Side-chain variants of a minibinder against a DUF2218 domain-containing protein

The binder covers two regions of its target, a DUF2218 domain-containing protein from Actinomycetes. One is a face of the folded body, where helices, a strand and adjoining loops present both aliphatic and charged side chains. The other is the C-terminal tail, rich in proline and glutamate. The binder is an 89-residue miniprotein built from two helices.

Target sequence: MSGTPSAFPHPAPGETPVDRTAGRARAIGSRADVATTAPARYAKQLIAHLGRKVPFTGDAVTAPATAVIGAATAGIVVGEGVLTLEAAGDDEESVARVEQVLGSHLERFAQREGLTVRWVRDAGAPTATPVPPPEESA

Starting binder sequence: SEEEDRRLLVQIAIVEAQLRTLAREQRITYAMYYRTAGEFERVKGIDEARAAELRQRMRILRRIAREIRQRRAALQVRLDELIKRFFAD

Every gain, loss and neutral result described here, like every structure, is estimated by computation rather than measured. Each step makes one change to the reference, meaning the best design up to that point, which is initially the starting sequence.

1. D80T, in the binder's second helix, is predicted to improve binding. Asp80 forms a salt bridge with the target's Arg97, whereas threonine hydrogen-bonds to that arginine and also rests against it. Arginine has an aliphatic stem beneath its charged tip, so a small residue offering both a hydroxyl and a methyl group may suit it better than a carboxylate does. The variant becomes the reference.

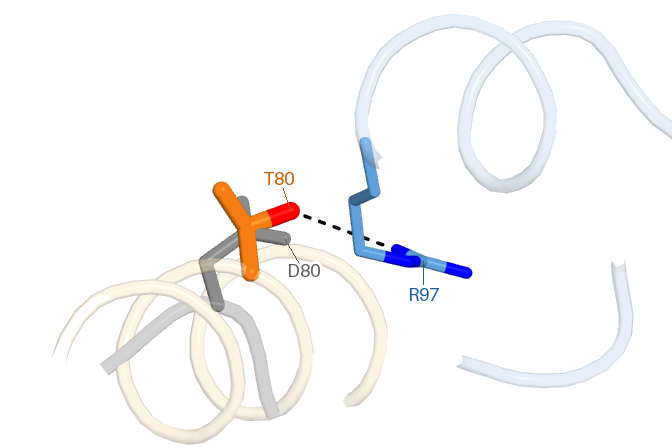
D80T beside target Arg97, with the old side chain in gray, the new one in orange and the target's residues in blue. These views use one predicted model apiece and draw its polar contacts as dashes; the discussion ignores those that don't recur across predictions.

2. R66F, also in the second helix, leaves predicted binding about the same. The salt bridge from Arg66 to Glu135 in the target's tail gives way to contact between the ring and that glutamate. Nearby, binder Arg62 loses its hold on target Glu136, salt bridge included, and meets Pro134 instead. The tail seems to accept either arrangement, and the reference keeps Arg66.

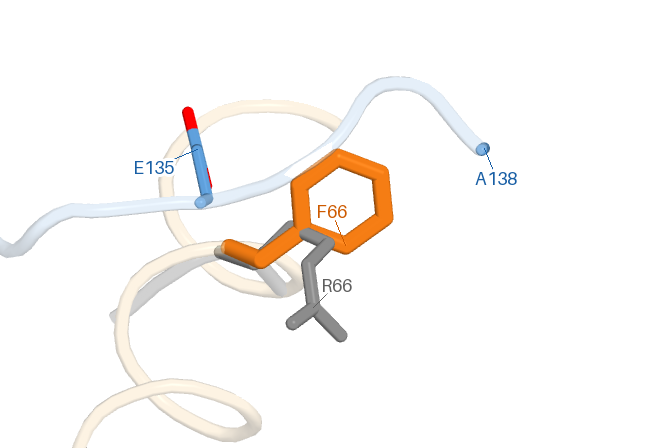
R66F with target Glu135 and Ala138, the old binder superimposed on the new pose.

3. F86L, near the end of the second helix, is superior by the score. Both residues lie against the target's Lys53 and hydrogen-bond to it through their own backbone, so the differences appear at other positions. Binder Ile83 gains contact with target Ile69 and Gly70, while binder Asp89 loses its salt bridge to target Arg108 and now bonds to His49 through its backbone. The smaller leucine may let this end of the helix settle more snugly. Leu86 is carried forward.

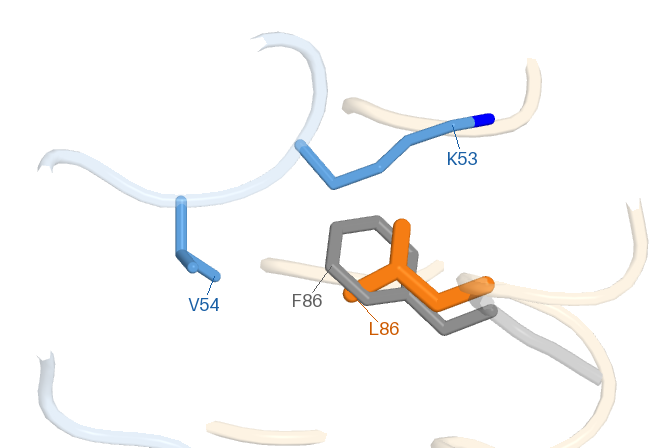
F86L shown with target Lys53 and Val54.

4. D5E, early in the first helix, is predicted to impair binding. Glutamate preserves both the salt bridge and the close contact that aspartate makes with the target's Lys53. The only loss is distant, between binder Arg69 and target Pro132, so the contacts offer no clear explanation. A longer, more flexible side chain may simply cost more to hold in the same ion pair. Asp5 stays.

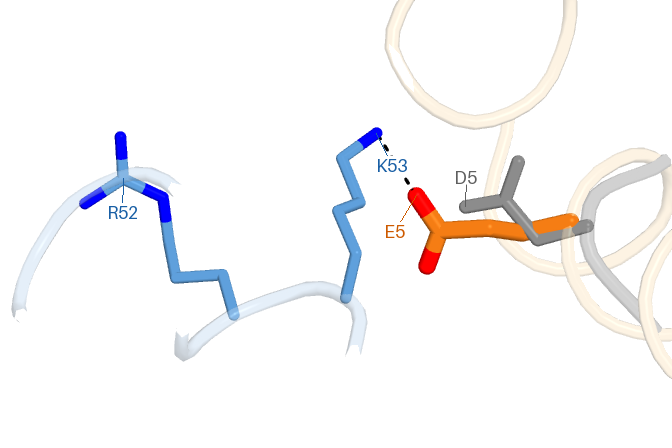
D5E near target Arg52 and Lys53, with the old binder overlaid on the new pose.

5. Y30F, further along the first helix, is level with the reference by the score. Without its hydroxyl, the ring still lies against Pro130, Pro132 and Pro133 of the target, though it leaves Val131. Contacts of binder Arg62 with target Glu135 and of binder Arg69 with Pro132 also loosen. Aromatic rings stack well on prolines, which suggests that the ring matters more here than the hydroxyl. The change is not kept.

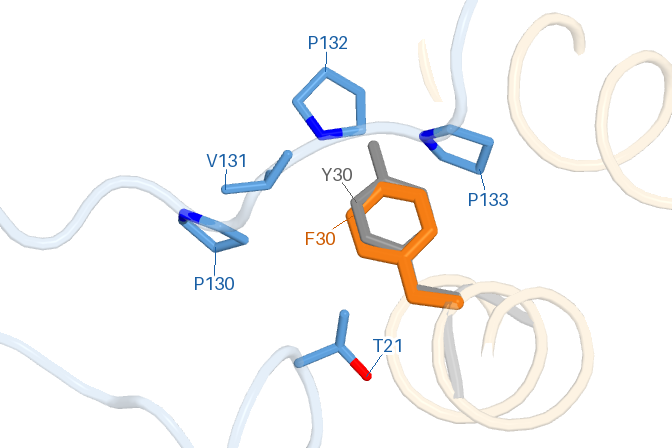
Y30F among target Thr21 and Pro130 to Pro133, with the old binder aligned to the new pose.

6. F87I, at the end of the second helix, is predicted to impair binding severely. Phe87 sits among the target's Leu50, Lys53, Val54, Ile69 and Val101, and its backbone hydrogen-bonds to His105. With isoleucine, the binder cannot be placed reliably on the target. Hydrophobicity alone appears insufficient for this largely nonpolar pocket, which a shorter, β-branched side chain probably cannot fill as the flat ring does. The reference retains Phe87.

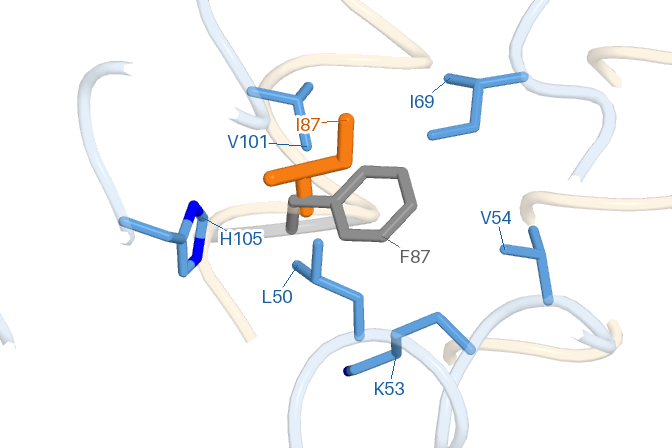
F87I superimposed on the reference pose, with target Leu50, Lys53, Val54, Ile69, Val101 and His105.

7. E16V, in the first helix, gives a design that is superior by the score. Glu16 touches the target's Gly70 and Ala71 and hydrogen-bonds to the backbone of Ala71. Valine covers the same residues without that bond, and binder Ile83 loses contact with Gly70. A glycine-alanine stretch offers no countercharge to a carboxylate, so a compact nonpolar group plausibly covers it at a lower cost in displaced water. Val16 enters the reference.

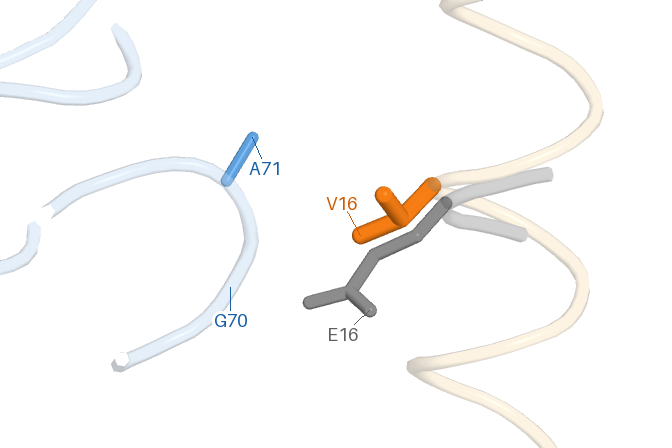
E16V against the target loop residues Gly70 and Ala71.

8. R69W, in the second helix, has no appreciable effect on predicted binding. Arg69 touches target Pro132 and pairs with Glu135, whereas tryptophan gives up the salt bridge and lies over Val131 and Pro132. The pose shifts: binder Arg62 reaches target Phe8, while binder Tyr30 and Tyr34 part from Val131, and Tyr33 from Pro134. The new contacts may roughly offset those lost, and Arg69 remains.

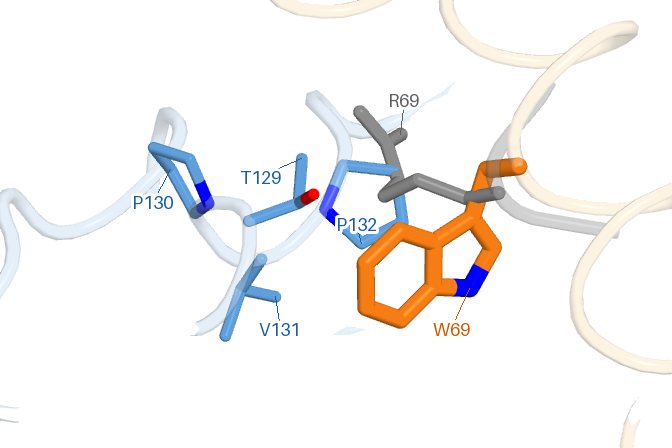
R69W with target Thr129 to Pro132, the old binder overlaid on the new pose.

9. L86K is far inferior by the score. Leu86, near the binder's C-terminus, lies along the target's Lys53 and bonds to it through the backbone, but the lysine variant yields no dependable model of the complex. With no new contacts to inspect, the cause can only be inferred. The change puts a positive charge beside another lysine and removes a wholly nonpolar side chain next to binder Phe87. Leucine is retained.

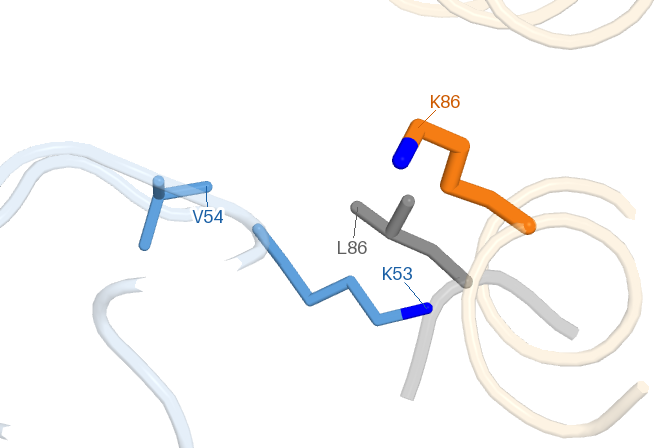
L86K placed on the reference pose beside target Lys53 and Val54.

10. L79Y, in the second helix, is predicted to impair binding. Leu79 touches the target's Arg97, while tyrosine also reaches Gly70 and Ser94 and hydrogen-bonds to the backbone of Ala71. The pose moves, however, and binder Gln76 loses its hydrogen bond to target Asp91 and its backbone bond to Arg97. The salt bridge from binder Arg59 to target Glu136 also breaks. The larger ring seems to gain its contacts by displacing the binder, and the change is dropped.

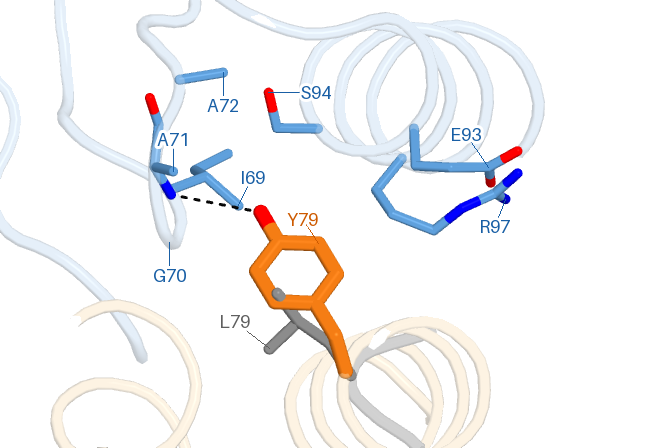
L79Y with target Ile69 to Ala72, Glu93, Ser94 and Arg97.

11. With R20F, in the first helix, predicted binding is essentially unchanged. Neither arginine nor phenylalanine makes a persistent contact with the target from this position. Even a large difference in chemistry can have little effect when the side chain has no partner across the interface. The reference keeps Arg20.

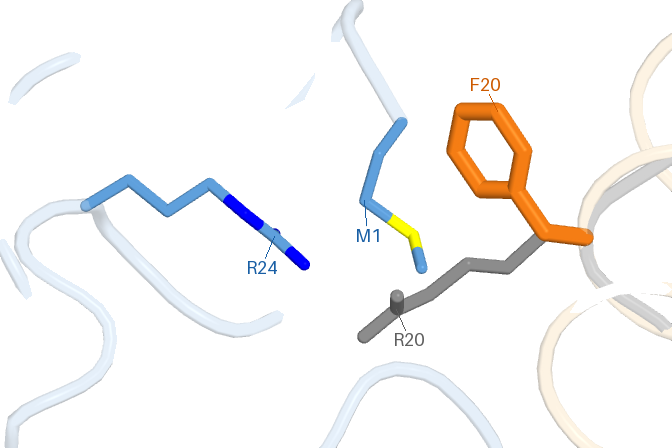
R20F shown with target Met1 and Arg24.

12. L79A is comparable to the reference by the score. Alanine still touches the target's Arg97, as leucine does, and no contacts change elsewhere. Taken with the tyrosine variant, this suggests that the position draws little from leucine's extra carbons and tolerates a smaller side chain more readily than a larger one. Leu79 stays in place.

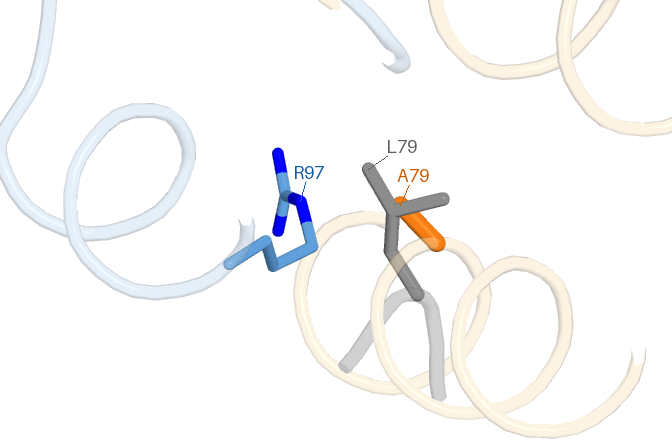
L79A next to target Arg97.

13. Y34D, in the first helix, is predicted neither to improve nor to impair binding. Tyr34 hydrogen-bonds to the backbone of the target's Val131 and Pro132 and leans on Val131. Aspartate keeps no lasting contact, and the salt bridge between binder Arg59 and target Glu136 disappears as well. That these losses matter so little suggests a modest contribution from this part of the tail, perhaps because it is flexible. The change is not adopted.

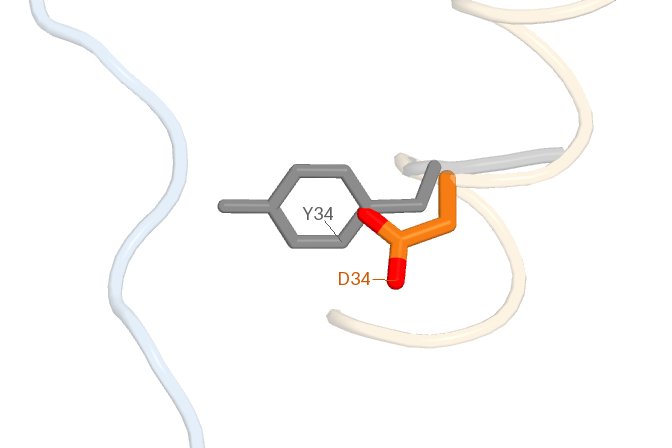
Y34D with the old binder superimposed on the new pose and no target residue near enough to draw.

14. F87V is predicted to impair binding by a large margin. Valine holds none of the ring's contacts with the target's Leu50, Lys53, Val54, Ile69 and Val101, the backbone bond to His105 is gone, and the binder adopts a different pose. This agrees with the isoleucine result and supports the view that the phenyl ring anchors the second helix to the folded body of the target. Phe87 is retained.

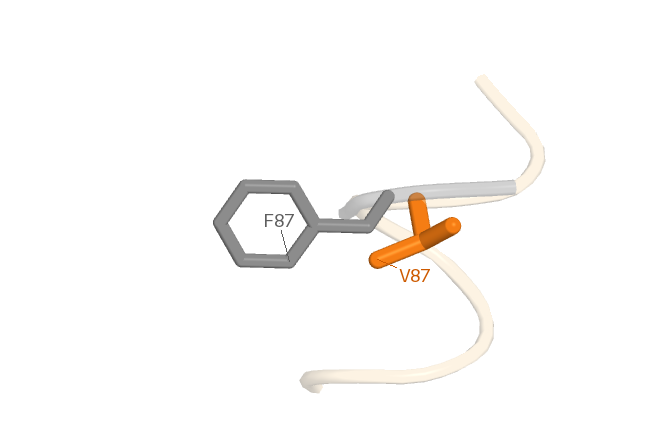
F87V with the old binder aligned to the new pose and no target residue within drawing distance.

15. T80F is inferior by the score. Thr80 both touches the target's Arg97 and hydrogen-bonds to it. Phenylalanine keeps the contact and extends to Gln100, but it cannot make the bond, and binder Gln76 also loses its backbone bond to Arg97. Of the residues tried here, only threonine combines a polar interaction with close packing, which may explain its advantage over both aspartate and phenylalanine. It remains in the reference.

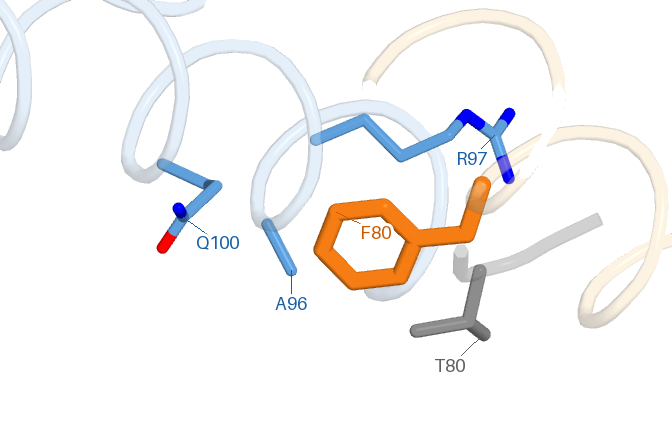
T80F alongside target Ala96, Arg97 and Gln100.

16. V16F gives a design that is far inferior by the score. The ring meets the same target residues as valine, Gly70 and Ala71, but contacts on the binder's other helix suffer: Gln76 loses its hydrogen bond to target Asp91, and Ile83 parts from target Ile69. The loop probably leaves little room, so that a bulky group props the binder away from the neighbouring surface. Val16 is kept.

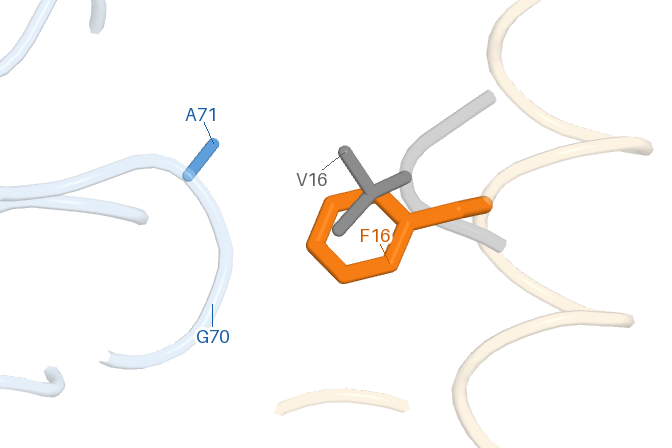
V16F facing target Gly70 and Ala71.

17. L86Y is predicted to impair binding greatly. Whereas the reference holds Leu86 against the target's Lys53, the tyrosine variant has no trustworthy placement. Ring size alone is an unlikely cause, because earlier designs with phenylalanine here do dock at this site. The added hydroxyl may be too long or too polar for the position, although those designs also differ elsewhere. The reference keeps Leu86.

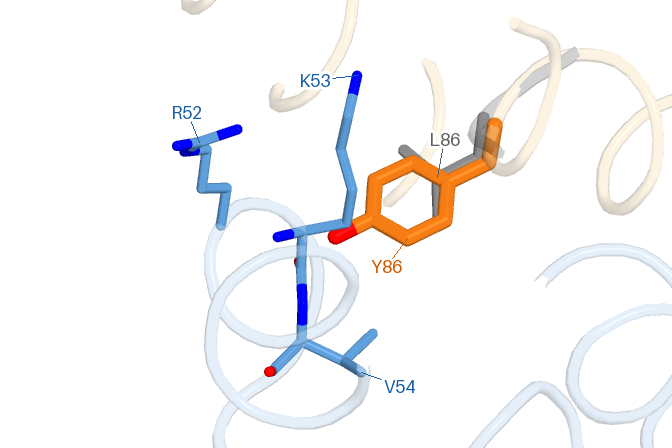
L86Y overlaid on the reference pose with target Arg52, Lys53 and Val54.

18. R66P leaves predicted binding much as it is. Proline touches the target's Glu135 in place of arginine's salt bridge, and binder Arg62 no longer rests against that glutamate. As with phenylalanine at this position, the ion pair appears dispensable. Proline normally destabilizes a helix because it lacks a backbone amide hydrogen, and the contacts do not show why no penalty appears. Arg66 is retained.

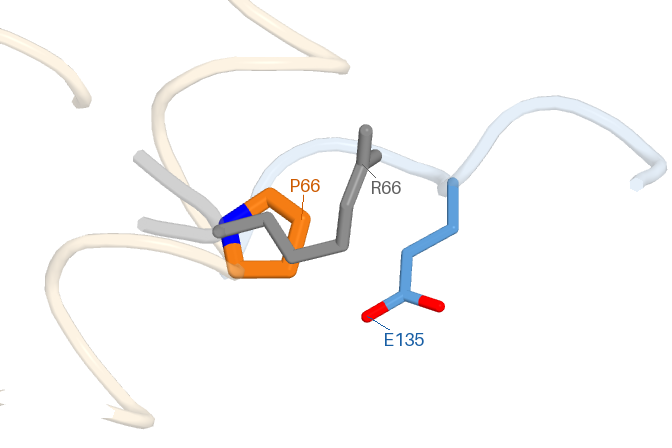
R66P beside target Glu135, with the old binder superimposed on the new pose.

The best design overall carries D80T, F86L and E16V. It is far superior to the starting design by the score, and its interface is predicted with confidence.

Final binder sequence: SEEEDRRLLVQIAIVVAQLRTLAREQRITYAMYYRTAGEFERVKGIDEARAAELRQRMRILRRIAREIRQRRAALQVRLTELIKRLFAD

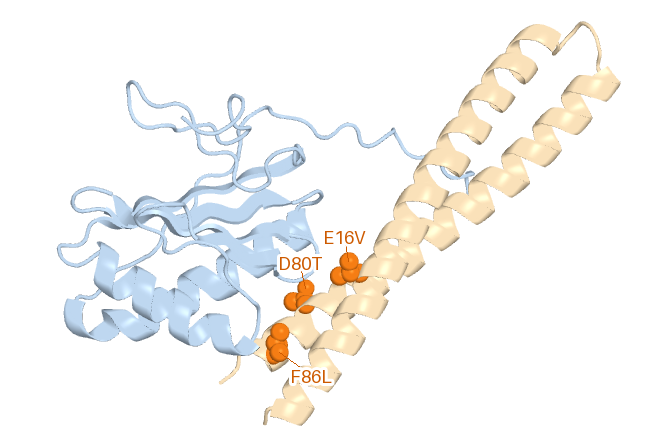
The whole final complex, with the target in pale blue, the binder in pale orange and the side chains that differ from the start as orange spheres.

The predictions favor a binder fitted closely to the folded body of this target, and they are much less sensitive to its contacts with the tail. Binder Tyr30, Tyr34, Arg66 and Arg69 all meet the tail in the model, yet each can be replaced with little effect. Because they are changed singly, it does not follow that the whole tail interface could be given up.

On the folded body, the interface appears to rest on the end of the binder's second helix. Position 87 calls for phenylalanine, whose ring occupies the pocket lined by the target's Leu50, Val54, Ile69 and Val101. Position 86 favors a medium-sized nonpolar residue, leucine, against target Lys53, and position 5 favors aspartate over glutamate as that lysine's charged partner. Position 80 does best with threonine, which both touches and hydrogen-bonds to target Arg97, and position 16 with a compact valine over target Gly70 and Ala71. The predictions argue against β-branched aliphatic residues at 87, lysine or tyrosine at 86, and bulky aromatic rings at 16, 79 and 80, even where such a ring reaches more of the target.